Researcher: The target is the ferritin-like metal-binding protein YciE from Eubacteriales.

Target sequence: MQPISDSQMYGLFEELIITKRRQRMIEERLFQGMARPIHRKWMYERVQDQYKHERMIQEIANMYLNEEIKIDAIEHNTIPNYSIVQELGNRLEGVASNIQLMAHISQPIEDFKLYKMINSMMSDEYIYQTRLVKMLTEK

Starting antibody Fv: VH: QVQLQESGPGLVKPSQTLSLTCSFSGFSSTDMDLTIGWIRQPSGKGLEWLALIYWDGTAFYNPSLKSRLTISKDTSKNQVSLKITSVTAADTAVYFCARLRFEPFGFDSWGQGTLVTVSS VL: DIQMTQSTSSLSASVGDRVTITCRASQSVNDGLNWYQQKPGKAVKLLIYWATNLESGVPSRFSGSGSGTDYTLTISSLQQEDFATYFCQQKLGTSYTFGQGTKLEIK

Structure prediction before any mutation:
């Protein structure tokens, strides 16, 4: 296997931040659209996790690359007007993508602190996945 | 820091449409993250949430008023507008716009309010 | 949707008093409740978020407590600038309903 270069790692960190920012914006809107108070609380906690994850990804990038990931303004193009059910399904696909990307980022990381931070974020993704399934089944 | 300013007609006749504008500043011209809401307060009464508009223009409304409300956003002008159709004396109130922040959650920045009186 | 009741519309107190303002929700809001302060001629101010957390810049004499359906705002030693109207607001229903407000007046 070819080793992952620092330039490639920068790109992976950048991709993860951008992806999670777009997800968070959708999740903030989902929060407002949820009918049940417990589902709204779970979505709020997810939004909090997304803010936390961005800070953690920047910290990991700083420790691994000695760089801050520079993100230009994210363009907010038209987003399809999905139903709540469709959006929750899309969030499940997003969880799978996030876990895949974090696993890829973790590949060259040997520092135990950084590895634990990535695992903490993956754990948050798993909790969210479980809650998404419950939201889809408990309507 | 976010700054918000309401503007409105002051006086509106019954059955007409009330139009309000919220101008905001202290944001980047490319920052589209803002979620803006409208809240009103009739004289001597409490606060009543009316509507929210999200970064993508998706709107949410107080269900009790939904049929009369339209909220819209003009990002090129840093403005959010609210329209209330078929007004009556019950719509006489001070109207506020406010930013909804998600971390930590709350309406954390409010305008000073604009009084609208519905009177013949 | 979730209705918020502040049973006391007006309260009289003196500087230095401990003041408690209550708010009841029609169903559990799971700490998804904020407190706001309104003074004439000033912008409304967020005081407490998620039932117990103090907004940045708010004096530590303010505190929030409660759970489920019953919540309180406490001012431990009332100051001159604290005479205002206080609103609770829930954020877990389908709309953001506010309590009717409690006006805190000088005794």

Modeller: All structures and effects here come from computation, not from experiment.

Researcher: Numbering each chain sequentially, with H: for heavy, L: for light and no prefix for the target, does L:N30D leave YciE more firmly bound?

Modeller: Yes, more firmly in the prediction. In CDR-L1, L:Asn30 only grazes Ile38 and Lys41. Aspartate rests against Lys41 and forms a salt bridge, so the added charge probably explains the gain. This becomes the baseline.

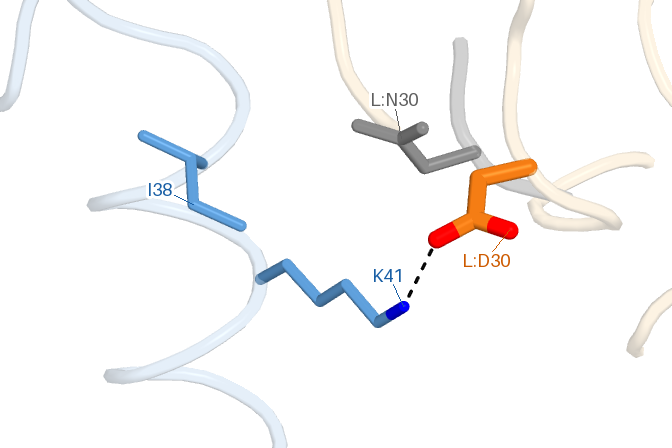
L:N30D near Ile38 and Lys41, with the old side chain gray, the new one orange and target residues blue. Throughout, dashed lines are the polar contacts of just the one model drawn; only those that persist from model to model count as bonds in the text.

Researcher: Is the variant with H:T58R and L:D30W predicted to be the better binder?

Modeller: No, predicted worse. H:Thr58 in CDR-H2 hydrogen-bonds to Arg29, whereas arginine reaches Asn81 but puts positive charge beside Arg29. L:Trp30 lies against Pro37, Ile38 and Lys41 without the salt bridge. Either electrostatic change could be responsible.

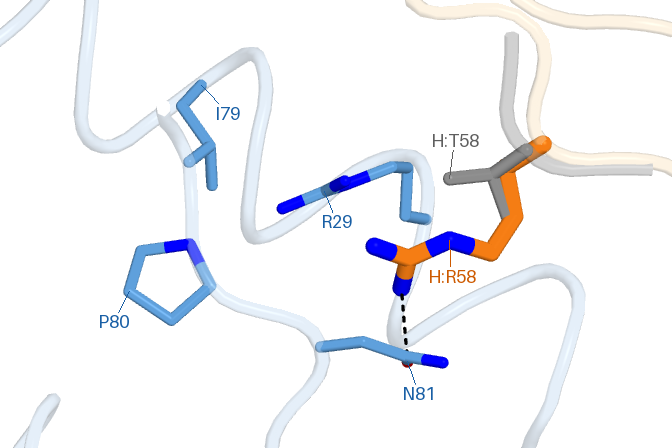
H:T58R with Arg29, Ile79, Pro80 and Asn81.

Researcher: Give me a call on H:F102Y with H:E103F: keep, cut, or indifferent?

Modeller: Cut; predicted binding worsens. In CDR-H3, H:Phe102 sits against Glu28, Phe31 and Val47, while H:Glu103 touches Gln48 and Tyr51 and pairs with Arg55. The variant has no reliable modelled placement, so a buried hydroxyl or a lost salt bridge is only a possible cause.

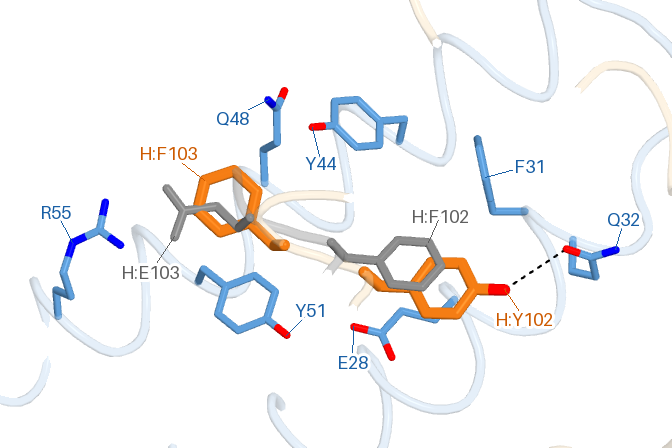
H:F102Y and H:E103F with Glu28, Phe31, Tyr51 and Arg55.

Researcher: I'm curious whether H:M32H with H:Y54H holds the target more firmly than the baseline does.

Modeller: Yes, the computed hold is firmer, and both carry forward. In CDR-H1, H:His32 retains methionine's contact with Met25 and adds His76. In CDR-H2, H:His54 stays against Glu28 and Arg29 but loses tyrosine's Gln32 contact and hydrogen bond to the Glu28 backbone. Among other shifts, L:Tyr96 gains a hydrogen bond to Arg40. Neither mutation can be credited alone.

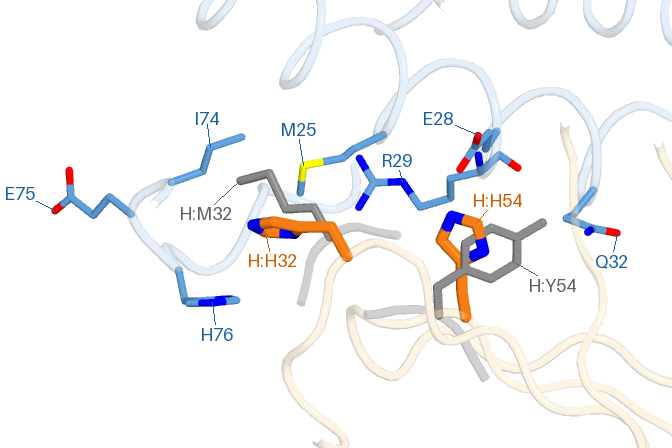
H:M32H and H:Y54H with Met25, Glu28, Arg29 and His76.

Researcher: Is H:F102K predicted to bind better?

Modeller: No, predicted far worse. The phenylalanine ring meets Glu28, Phe31, Gln32 and Val47. Lysine might seem a partner for Glu28, but a flexible, charged chain probably suits this partly nonpolar patch poorly. Its own contacts are too uncertain to describe.

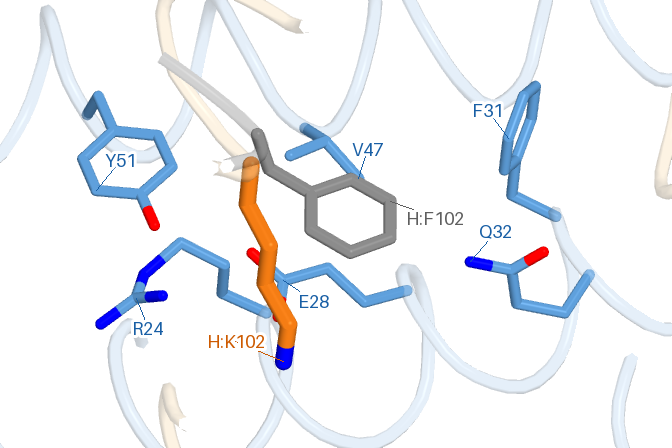
H:F102K overlaid on the baseline pose, near Glu28, Phe31 and Val47.

Researcher: Keep, cut, or indifferent on H:L52H?

Modeller: Cut; modelled binding worsens sharply. H:Leu52 in CDR-H2 rests on Gln32. Histidine keeps that contact and adds a hydrogen bond, but L:Tyr96 loses its own bond to Gln32, and other contacts come and go. Histidine may disturb the fit around Gln32, though the contacts hardly explain so large a drop.

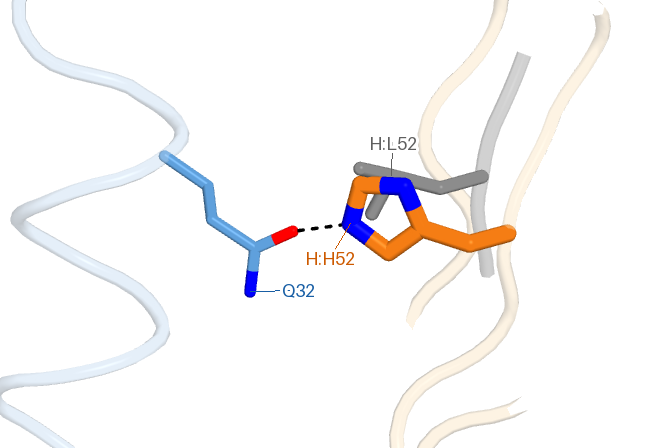
H:L52H beside the target's Gln32.

Researcher: Do H:H32Y, H:H54Y and H:F105L together give a firmer hold?

Modeller: No, about as firm in the prediction, so the baseline stays. H:Tyr32 trades His76 for Ile74, and H:Tyr54 regains Gln32 and the Glu28 backbone bond. In CDR-H3, H:Leu105 keeps phenylalanine's contacts with Phe31 and Tyr44. The light chain loses some contact with Pro37 and Arg40, so gains and losses may cancel.

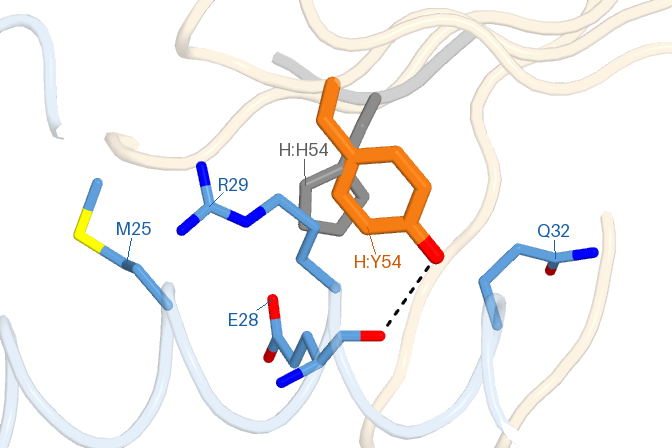
H:H54Y with Met25, Glu28, Arg29 and Gln32.

Researcher: Is the H:F102M variant predicted to be the better binder?

Modeller: No, predicted worse. Methionine still meets Glu28 and Phe31, but the contacts with Gln32 and Val47 and the backbone hydrogen bond to Gln48 disappear. This suggests that the ring's shape matters as well as its hydrophobicity.

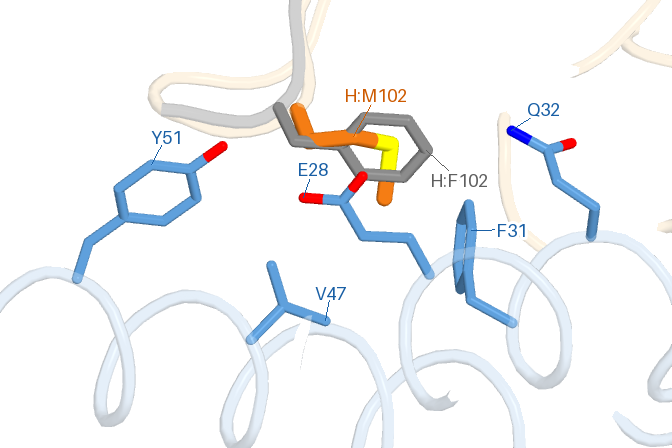
H:F102M with Glu28, Phe31, Gln32 and Val47.

Researcher: What is your call on L:K91V?

Modeller: Keep; predicted binding improves. L:Lys91 in CDR-L3 hydrogen-bonds to Tyr44 and, through its backbone, to Arg40. Valine only brushes Phe31 and Arg40, while L:Thr94 now leans on Arg40. The direct contacts don't explain the gain, though removing a positive charge near Arg40 may help.

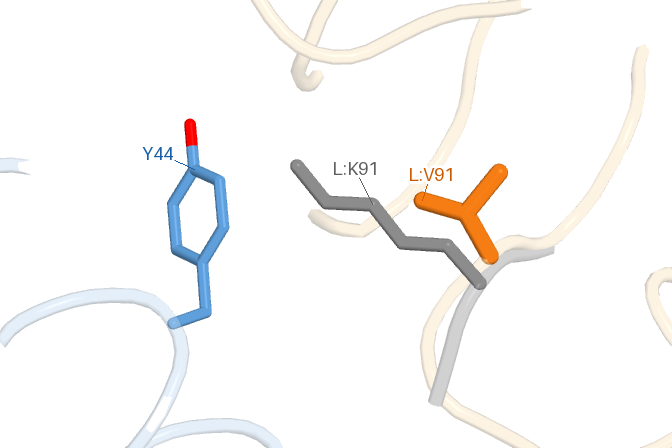
L:K91V beside Tyr44.

Researcher: Does L:Y96L leave the target bound more firmly?

Modeller: No, less firmly as modelled. L:Tyr96 in CDR-L3 hydrogen-bonds to Gln32 and Arg40. Leucine, shorter and without a hydroxyl, scarcely reaches Arg40. A new bond from H:His54 to the Arg29 backbone apparently fails to compensate.

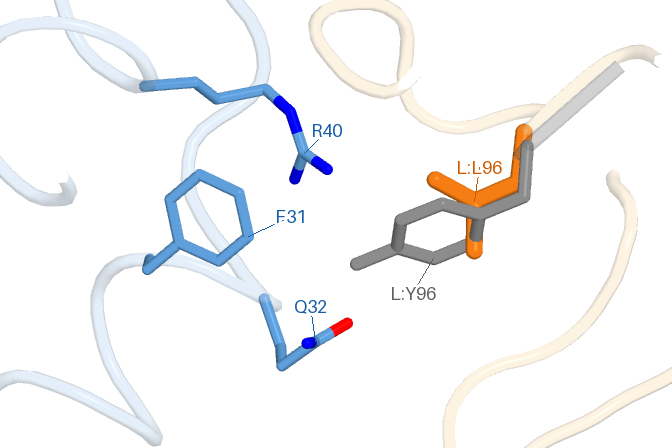
L:Y96L with Phe31, Gln32 and Arg40.

Researcher: Is H:F60L with L:L92Q predicted to bind better?

Modeller: No, predicted far worse, and the complex is too uncertain to read. In the baseline, H:Phe60 in CDR-H2 covers Gln32 and Gly33, and L:Leu92 in CDR-L3 nestles among Pro37, Arg40 and Lys41. Losing the flat ring, making the leucine site polar, or both could undo that packing.

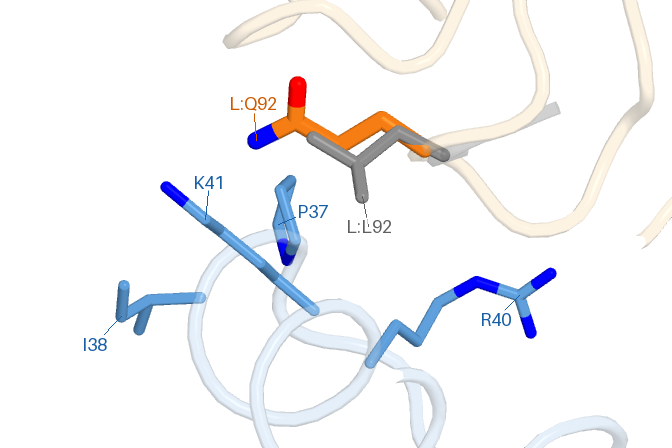
L:L92Q overlaid on the baseline pose, near Pro37, Arg40 and Lys41.

Researcher: Keep, cut, or indifferent on H:T30H, H:F102M and L:W50Y together?

Modeller: Cut; expected binding falls steeply, with no dependable structure. Beforehand, H:Thr30 in CDR-H1 skims Ala73, H:Phe102 meets Glu28 and Gln32, and L:Trp50 in CDR-L2 lies against Tyr44. H:F102M is unfavorable alone and probably contributes, but the other mutations' effects cannot be separated.

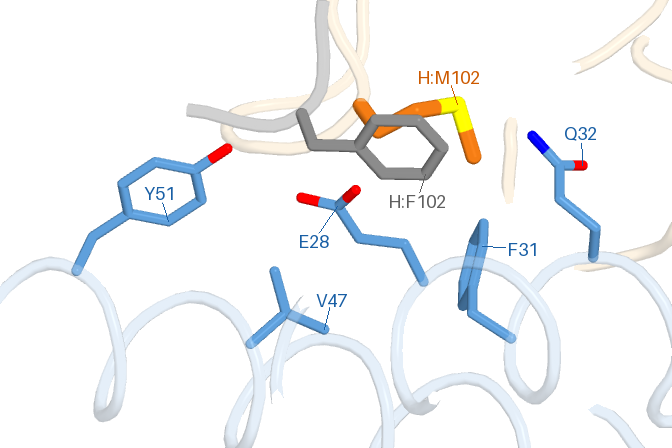
H:F102M overlaid on the baseline pose, near Glu28, Phe31 and Gln32.

Researcher: Would H:T30S, H:H54Y and H:F60W hold the target more firmly?

Modeller: Yes, more firmly by prediction, making this the baseline. H:Ser30 has no consistent target contact. Like the residues they replace, H:Tyr54 meets Glu28 and Arg29, and H:Trp60 covers Gln32 and Gly33. CDR-H3 even loses some packing on Gln32 and Gln48, so the contacts leave the improvement unexplained.

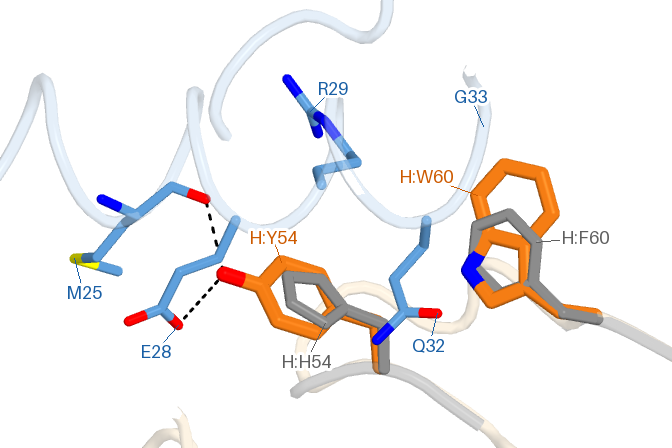
H:H54Y and H:F60W with Glu28, Arg29, Gln32 and Gly33.

Researcher: Is H:E103Q predicted to be the better binder here?

Modeller: No, predicted comparable, so glutamate stays. Glutamine gives up the Arg55 salt bridge, remains against Tyr51 and hydrogen-bonds to Gln48. One polar interaction seems able to replace the other.

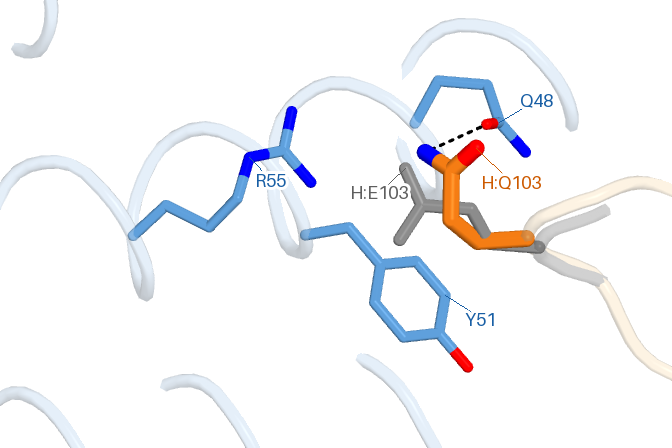
H:E103Q with Gln48, Tyr51 and Arg55.

Researcher: Give me a call on H:Y54F, H:W60Y and H:F105P.

Modeller: Cut; computed binding worsens greatly, and the antibody cannot be placed with confidence. The mutations remove a hydroxyl near Glu28 and Arg29, shrink the ring over Gln32 and Gly33, and replace the ring against Phe31 and Tyr44. Proline could distort CDR-H3, but no variant isolates it.

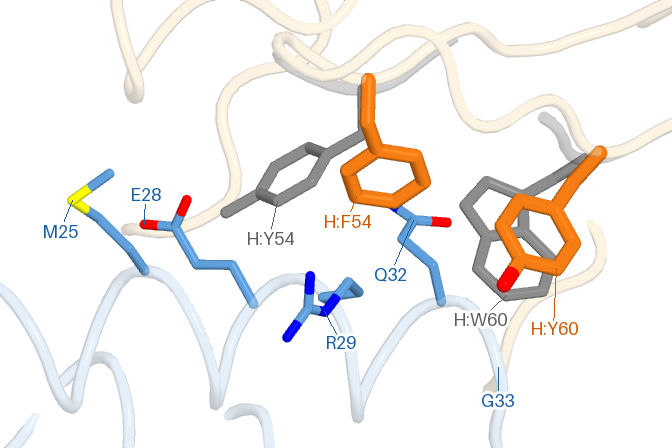
H:Y54F and H:W60Y overlaid on the baseline pose, near Glu28, Arg29, Gln32 and Gly33.

Researcher: Does H:H32Q with H:W60F bind more firmly than the baseline?

Modeller: Yes, more firmly in the prediction, and both are kept. H:Gln32, like histidine, only grazes His76. H:Phe60 still covers the target's Gln32 and Gly33 and adds Arg29. H:Asp33 gains a salt bridge to Arg29 and H:Asp56 bonds to the Ile79 backbone, while H:Trp55 and H:Thr58 lose contacts. A better fit around Arg29 may explain the pair's gain.

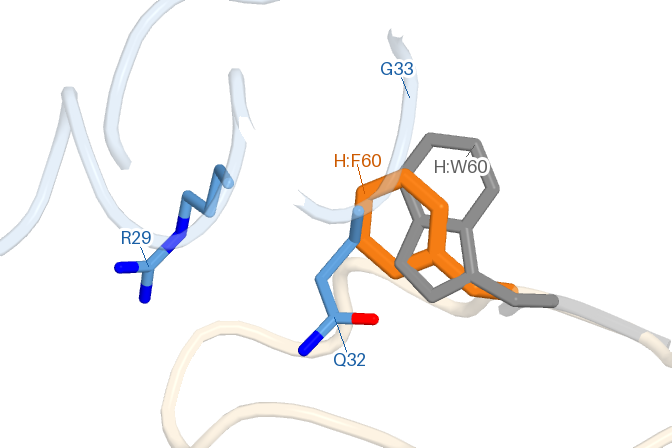
H:W60F with the target's Arg29, Gln32 and Gly33.

Researcher: Which design ranks best overall?

Modeller: That variant, which is predicted to bind far better than the start and has a confidently modelled interface. Its net mutations are H:T30S, H:M32Q, L:N30D and L:K91V.

Its sequence: VH: QVQLQESGPGLVKPSQTLSLTCSFSGFSSSDQDLTIGWIRQPSGKGLEWLALIYWDGTAFYNPSLKSRLTISKDTSKNQVSLKITSVTAADTAVYFCARLRFEPFGFDSWGQGTLVTVSS VL: DIQMTQSTSSLSASVGDRVTITCRASQSVDDGLNWYQQKPGKAVKLLIYWATNLESGVPSRFSGSGSGTDYTLTISSLQQEDFATYFCQQVLGTSYTFGQGTKLEIK

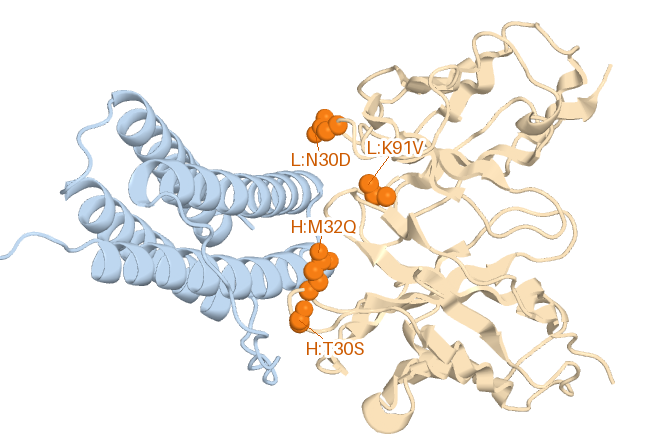
The whole final complex, with the target pale blue, the binder pale orange and side chains that differ from the start as orange spheres.

Researcher: What does this target want from a binder?

Modeller: The predictions favor nonpolar packing on its helices, with acidic residues near its basic ones. H:Phe102 suits the patch around Phe31 and Val47. Around the target's Gln32, they favor leucine at H:52, an aromatic ring at H:60 and the hydrogen-bonding L:Tyr96. H:Phe105 and L:Trp50 cover Tyr44, and L:Leu92 fits beside Pro37, although none of these is varied alone. H:Asp33 and H:Asp56 pair with Arg29, aspartate at L:30 suits Lys41, and valine beats lysine at L:91 near Arg40.

H:32 and H:54 appear more tolerant, and H:103 accepts glutamate or glutamine. The predictions argue against lysine or methionine at H:102, histidine at H:52, leucine at L:96 and, more tentatively, positive charge beside Arg29 or Arg40.